The target is a putative multidrug export ATP-binding/permease protein from a Chloroflexota bacterium, or possibly one domain of it.

Target sequence: MKQSSLRRNVGVVQQEVFLFAASVLENIRYGRPDATEEEIFRAAKEAEIYDDICALPDGFDTYVGERGTLLSGGQKQRISIARIFLKDPPVLILDEATSALDSVTEAKIQATFERLAKNRTTLMIAHRLSTVQKADRILVVENGEIVEQGPHAELLAKNGAYAELYRTQELRHG

Starting minibinder: SPDEPGLYLVGPNAQDEEIDDQIEAAKEYIATVPAEKYPHRKRALELGLEVWKELKAERDARRAAQ

Backbone model:
């Protein structure tokens, strides 16, 4: 059966991250079940979630999921990112969360997505244009259709839908 | 809303040998996205999948020409 082989080569960071009822440690170890605690701590640091976890009541032993300690959407997504750093797959799907996040949490997730995507084949759904600037090909989707596609520099030079959105986002964030 | 127009897809960082895996992964992920809740996101993913299928066809054509 080849499904397990395909899943071993692919990492997915879902838009809505589901944590199962277990410790934070075990939720991260889901990415690679034979990982040591040292490897898990390193993955958490790479995902910029290590300090958040250490601040929890029981640190990495803190119980989470349906009936456990509530984590923010940004914290859940960074735990999912830690799973991917631990798994280290060549192929990624990154589905950027759309829930309201503070600007510090957004910056952390963007930075980790950029690190994850480096040197890996990546399909990314992004709402923030800063996330997609280095992509080989951006697909601008409006009303269920691709209205423009190409790399950032070409789309910006065309001065179309992408450029308009880019200028609007740059004006808000400087 | 979180599912509004303007979603951007970032294509693969271009390894011909990984296109097949990306296509299969996209199919699996698309199947998990509930159309009732995220119709525009699901549509964007489907469009991205079609682009990946075109890249596969281009790769296969290059290899057949060799």
């Amino acid at each position: 059966m080849k499904q397990s082989s395909l899943r071993r080569n692919v990492g997915v960071v879902q838009q809505e991250v589901f944590l199962f009822a277990a410790s934070v440690l075990e939720n991260i170890r889901y990415g690679r079940p034979d990982a040591t605690e040292e490897e898990i701590f390193r993955a958490a640091k790479e995902a910029e979630i290590y300090d958040d976890i250490c601040a929890l009541p029981d640190g990495f032993d803190t119980y989470v999921g349906e009936r456990g300690t509530l984590l923010s959407g940004g914290q859940k997504q960074r735990i999912s990112i830690a799973r991917i750093f631990l798994k280290d797959p060549p192929v990624l799907i990154l589905d950027e969360a759309t829930s309201a996040l503070d600007s510090v949490t957004e910056a952390k997730i963007q930075a980790t997505f950029e690190r994850l995507a480096k040197n890996r084949t990546t399909l990314m759904i992004a709402h923030r244009l800063s996330t997609v600037q280095k992509a080989d090909r951006i697909l601008v989707v409006e009303n269920g259709e691709i209205v423009e596609q190409g790399p950032h520099a070409e789309l910006l030079a065309k001065n179309g839908a992408y450029a308009e959105l880019y200028r609007t986002q740059e004006l808000r964030h400087g | 809303s979180p599912d509004e127009p303007g979603l951007y897809l970032v294509g693969p960082n271009a390894q011909d040998e990984e296109i097949d895996d990306q296509i299969e992964a996209a199919k699996e992920y698309i199947a998990t996205v509930p159309a009732e809740k995220y119709p525009h996101r699901k549509r964007a993913l489907e469009l991205g999948l079609e682009v990946w299928k075109e890249l596969k066809a281009e790769r296969d054509a290059r290899r057949a020409a060799q």

All the structures and effects that follow come from computation, and none has been measured in an experiment.

Our first mutant changes Gln22 to Met in the binder's first helix, and it is predicted to stabilize the complex greatly. Glutamine lies against target Val91 and Thr121 and hydrogen-bonds to the backbone of Leu92. Methionine gives up that bond but also reaches target Ile93, Thr122 and Leu123. A flexible, nonpolar chain appears to suit this largely hydrophobic patch, and the mutant becomes the working design.

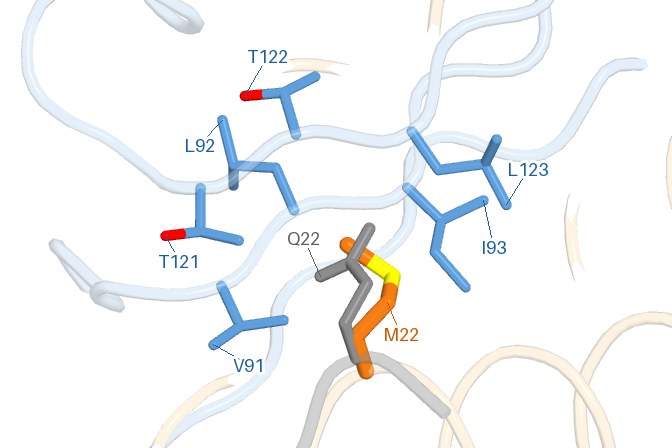
Gln22 to Met near target Val91, Ile93 and Leu123, with the old side chain gray, the new one orange and target residues blue. Only one of the repeated predictions is pictured each time, with dashes for its possible hydrogen bonds; the description keeps to bonds found in a majority of the models.

Next we change Ala26 to Val and Lys37 to Glu, a pair predicted to be neutral. In the first helix, valine rests on target Ile93 and Leu123, which alanine only grazes, but binder Met22 loses Ile93. In the loop beyond, glutamate forfeits the lysine's salt bridge to target Glu16. Gains and losses may cancel, and we keep neither change.

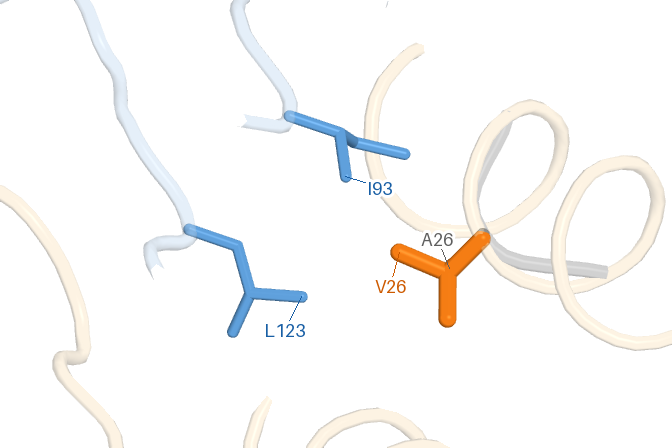
Ala26 to Val beside target Ile93 and Leu123.

Tyr29 to Phe, combined with Arg41 to Pro, scores far below the working design. Both original residues engage target Asp95, tyrosine through a hydrogen bond and arginine, from the second helix, through a salt bridge. Their replacements make only nonpolar contacts, around target Val12, and the binder shifts. Proline may also strain the helix, so we cannot apportion the loss.

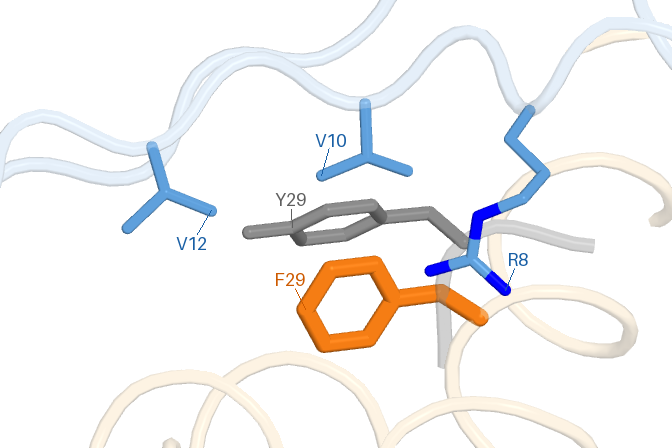
Tyr29 to Phe near target Arg8, Val10 and Val12, with the old binder overlaid on the new pose.

Changing Met22 to Tyr is computed to be strongly unfavorable. The ring keeps target Thr121, Thr122 and Leu123 but loses Val91 and Ile93, and nearby binder Asp21 drops its hydrogen bond to target Asn9. A rigid ring probably cannot follow this surface as methionine does.

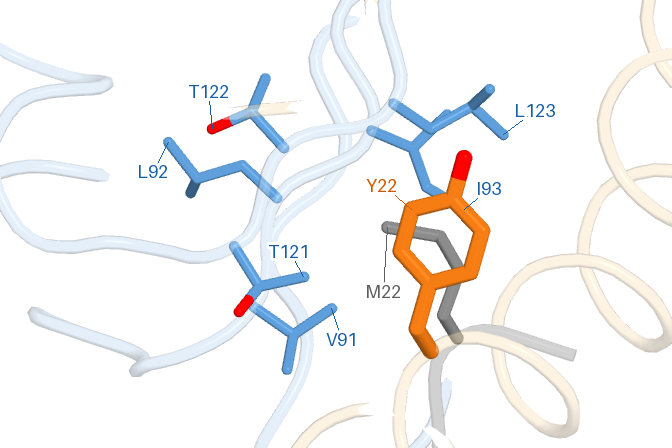
Met22 to Tyr among target Val91 to Ile93 and Thr121 to Leu123.

Now take Gly11 to Ala with Ala25 to Ser, which is predicted to destabilize the complex severely. Gly11, in the binder's strand, has a backbone hydrogen bond to target Thr122 that alanine lacks. Serine keeps the first helix's contact with target Val10, while binder Met22 loses target Ile93 and Leu123. The added methyl may crowd the strand, or the hydroxyl may sit poorly against a valine.

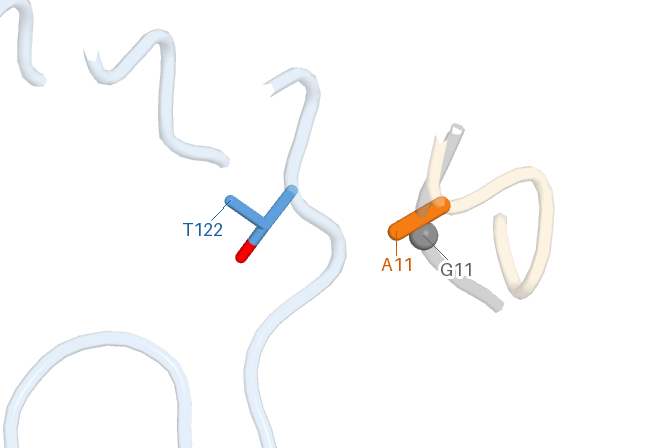
Gly11 to Ala next to target Thr122.

Arg41 to His together with Leu47 to Met, both in the second helix, is predicted to be highly deleterious. The mutant cannot be placed reliably on the target, so we have no new contacts to read. We know only what is at stake: the arginine's salt bridge to target Asp95, and the leucine's fit against target Val141, Glu145 and Ile146.

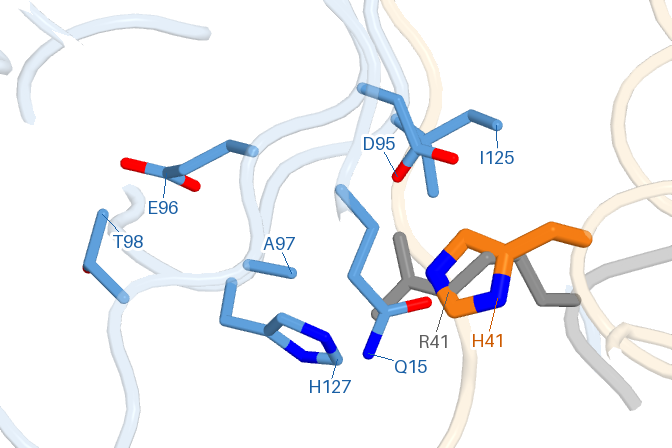
Arg41 to His near target Gln15, Asp95, Glu96 and His127.

The mutant with Pro5 to Tyr and Met22 to Val scores below the working design. In the binder's opening loop, where proline hardly meets the target, tyrosine adds hydrogen bonds to target Gln169 and the His127 backbone. Valine, however, retains only target Val91 from methionine's patch. Its short reach plausibly costs more than the tyrosine supplies.

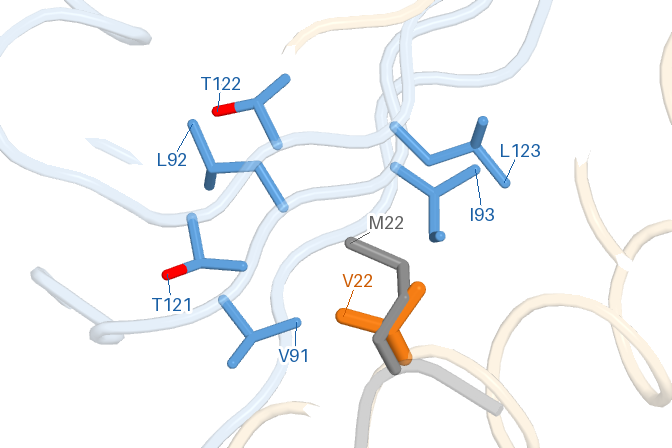
Met22 to Val with target Val91 to Ile93 and Thr121 to Leu123.

Pairing Pro5 to Met with Ala26 to Arg is computed to be very unfavorable. Neither original residue does more than brush the target, and the mutant's placement is too uncertain to interpret. A long, charged side chain facing target Ile93 and Leu123 is a possible cause, though the contacts cannot confirm it.

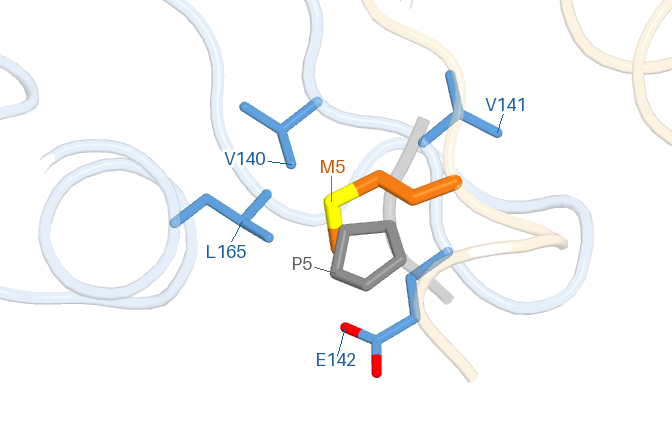
Pro5 to Met near target Val140, Val141, Glu142 and Leu165.

In the strand, Pro12 to Phe with Asn13 to Asp is predicted to stabilize the complex. The old residues only skim the target. Phenylalanine settles against target Leu123, Arg137 and Leu139 and forms backbone hydrogen bonds with Asp136 and Arg137. Aspartate bonds to the backbones of target Thr122 and Asp136, despite sharing the latter's charge.

Proline has no backbone NH to donate, so replacing it may help the strand pair, although neither change is tested alone. The strand also sits one residue out of step with the starting design: binder Leu9 pairs with target Ala126, as Tyr8 once did. We carry both changes forward with Met22 as the new working design.

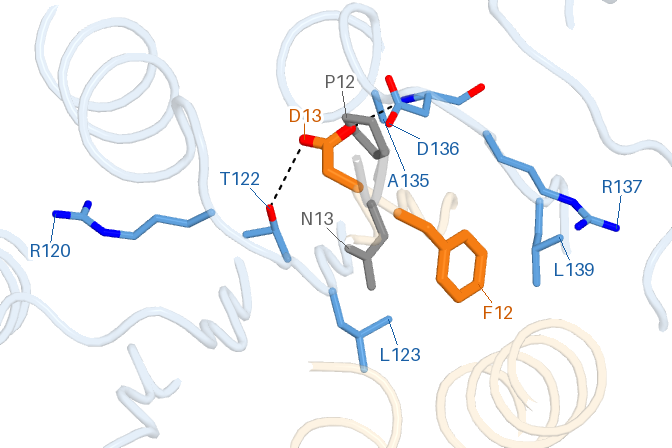
Pro12 to Phe and Asn13 to Asp near target Thr122, Leu123, Asp136, Arg137 and Leu139, with the old binder overlaid on the new pose.

Val10 to Asn, along with Asp13 back to Asn, is predicted to be deleterious. Valine touches target Leu139 and pairs with its backbone. Asparagine does neither, and binder Phe12 loses that leucine too. Asn13 removes the like-charge pairing with target Asp136 but also loses the backbone bonds. The strand seems to loosen, perhaps because asparagine is polar and favors strands less than valine does.

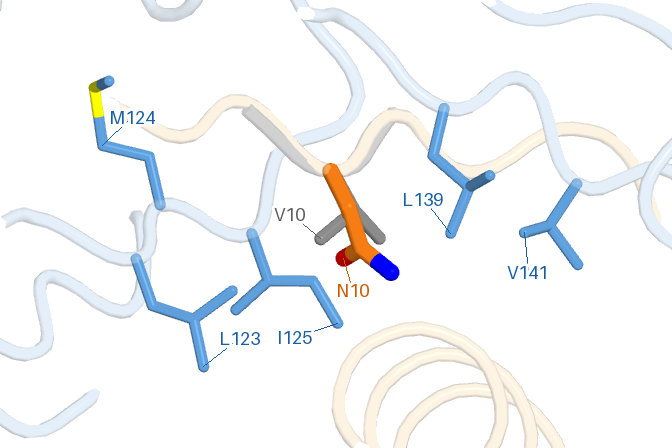
Val10 to Asn near target Met124, Ile125 and Leu139.

With Asp13 to Thr and Tyr29 to Ile, the predicted effect is neutral. Threonine keeps the backbone bond to target Thr122, shedding both the bond to Asp136 and the nearby like charge. Isoleucine keeps target Val12 but gives up Ile93 and Asp95. So the tyrosine's hydrogen bond to target Asp95 looks dispensable, at least in this combination. The working design stands.

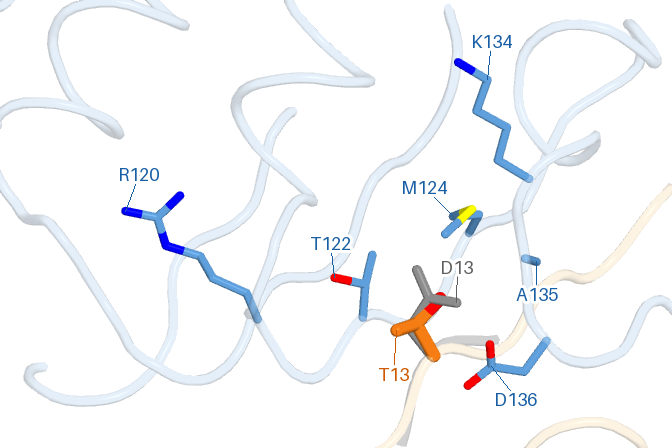
Asp13 to Thr near target Thr122 and Asp136.

Asp21 to Glu, in the first helix, scores level with the working design and is not retained. The longer side chain preserves the hydrogen bond to target Asn9 and trades contact with target Leu6 for Asn9 and Val10. Either acid appears able to do this job.

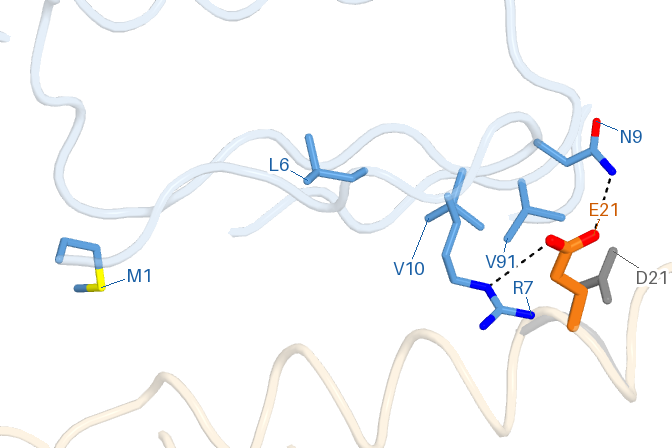
Asp21 to Glu beside target Leu6, Asn9 and Val10.

Back in the strand, Tyr8 to Gln with Val10 to Ile is computed to be neither favorable nor unfavorable. Glutamine loses the ring's contacts with target Ile125 and His127, while isoleucine picks up Ile125 and holds Leu139. Both keep their backbone pairing, with target Val141 and Leu139 respectively, which may be why the exchange is tolerated. We leave both aside.

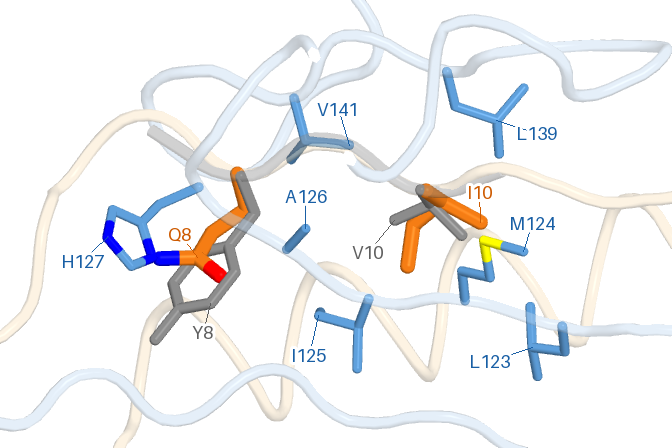
Tyr8 to Gln and Val10 to Ile near target Ile125, His127, Leu139 and Val141.

Arg41 to Val, on its own, is predicted to destabilize the complex substantially. The salt bridge to target Asp95 and the hydrogen bond to Gln15 disappear, and valine lies against target Val12 and Gln14. The binder moves, losing backbone bonds to target His127 and Asn143. This isolates position 41 and suggests that the long, positive side chain anchors the binder, consistent with the proline and histidine mutants.

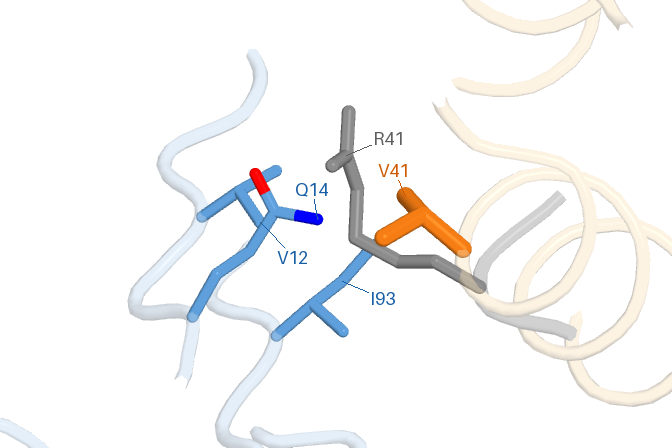
Arg41 to Val near target Val12, Gln14 and Ile93, with the old binder overlaid on the new pose.

For Leu7 to Tyr, at the start of the strand, the prediction is neutral. Leucine contacts target Glu142 and Leu165 and makes a backbone hydrogen bond to His127. Tyrosine stays with target His127 and Leu165 and adds a bond to Gln169, but leaves Glu142, while binder Leu9 loses target Leu165. This looks like an even trade, and leucine stays.

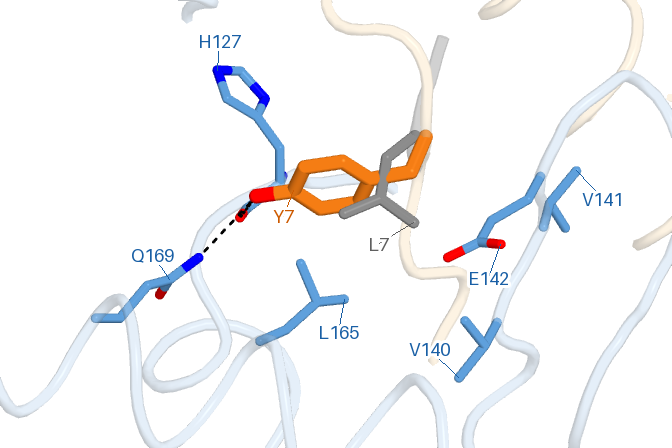
Leu7 to Tyr near target His127, Glu142, Leu165 and Gln169.

Changing Pro5 to Ile scores about the same as the working design. Proline leans on target His127, whereas isoleucine finds no lasting partner. That loop contact apparently contributes little, and we do not adopt the change.

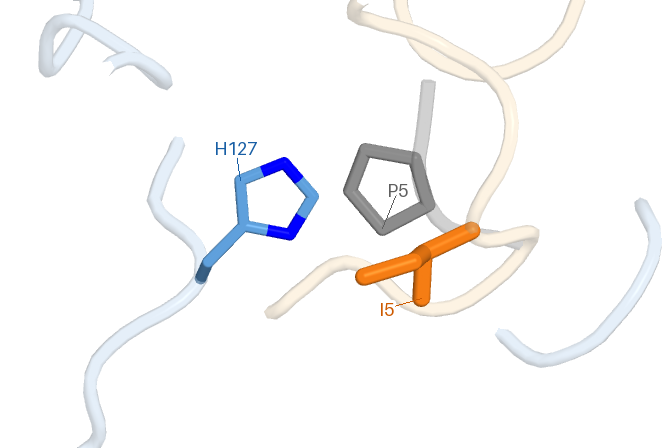
Pro5 to Ile beside target His127.

Ala26 to Phe is computed to be markedly unfavorable. Where alanine grazes target Ile93 and Leu123, the ring engages only Leu123. Elsewhere, binder Tyr8 loses target Ile125 and binder Glu18 loses target Pro90. Since valine is tolerated here in a double mutant, the likely problem is bulk that disturbs the seating of the helix.

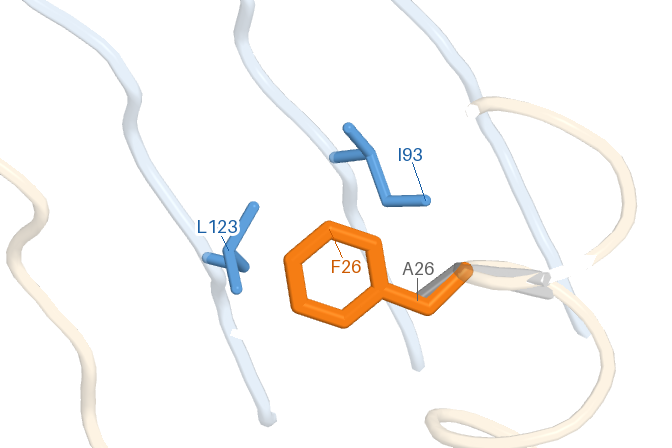
Ala26 to Phe next to target Ile93 and Leu123.

In the opening loop, Gly6 to Ser is predicted to be neutral. Serine keeps glycine's backbone bond with target Asn143 and adds a further hydrogen bond to it, while binder Leu7 loses target Leu165. The extra bond brings no net predicted gain, so glycine remains.

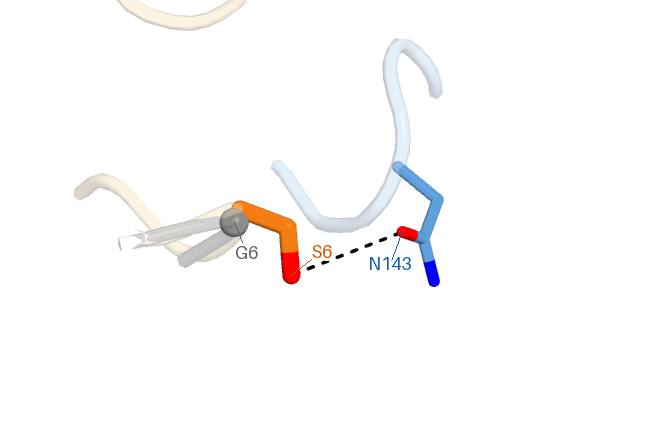
Gly6 to Ser beside target Asn143.

Gly6 to Val with Phe12 to Asn scores below the working design. Valine loses the backbone bond to target Asn143. Asparagine holds on to target Asp136 but abandons the ring's contacts with Leu123, Arg137 and Leu139, and the binder shifts. The strand is disturbed at both ends, and either change could be responsible.

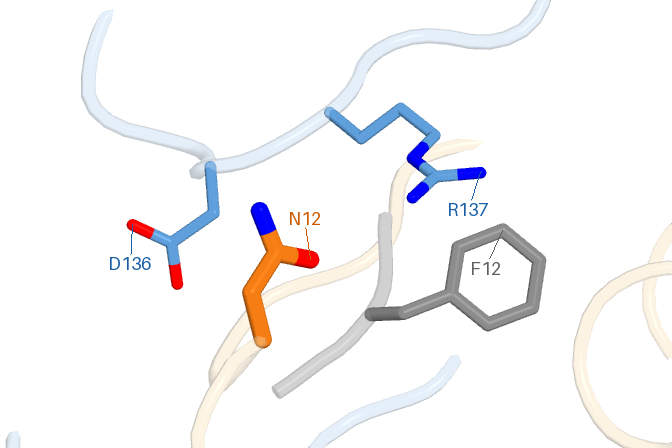
Phe12 to Asn near target Asp136 and Arg137, with the old binder overlaid on the new pose.

The best design overall therefore carries Pro12 to Phe, Asn13 to Asp and Gln22 to Met. It scores far above the starting design, and its interface is predicted with confidence.

Final sequence: SPDEPGLYLVGFDAQDEEIDDMIEAAKEYIATVPAEKYPHRKRALELGLEVWKELKAERDARRAAQ

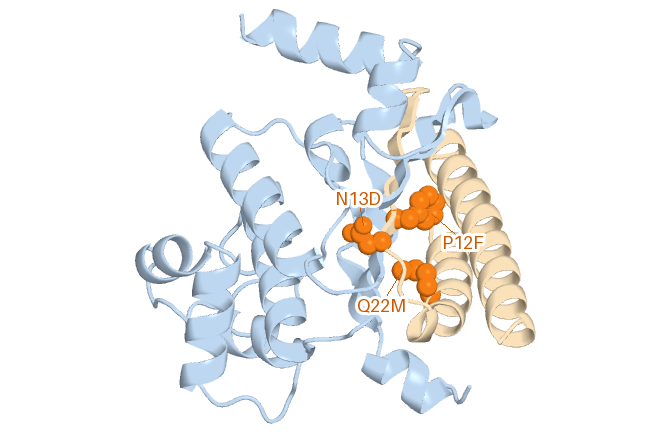
The whole final complex, with the target pale blue, the binder pale orange and the side chains that differ from the start as orange spheres.

So what does this target want? The predictions favor a binder strand whose backbone pairs with target Thr122 to Ala126 on one side and Asp136 to Val141 on the other. Along it, binder Leu9 lies among target Leu129, Val132, Val140, Tyr162 and Leu165, though it is never varied. The favored designs have a branched hydrophobic residue at binder position 10, glycine at 11 and phenylalanine at 12, with that evidence coming from paired changes.

On the helices, the clearest predicted preferences are for flexible, nonpolar methionine at binder position 22, across target Val91, Ile93 and Leu123, and for arginine at 41, reaching target Asp95. Binder position 26 is best kept small. Positions 5, 6, 7 and 21 each accept a substitute, but extra hydrogen bonds at 6 and 7 bring no predicted benefit.

Above all, the predictions argue against aromatic bulk at binder positions 22 and 26, against removing Arg41, and against changes that break the backbone pairing in the middle of the strand.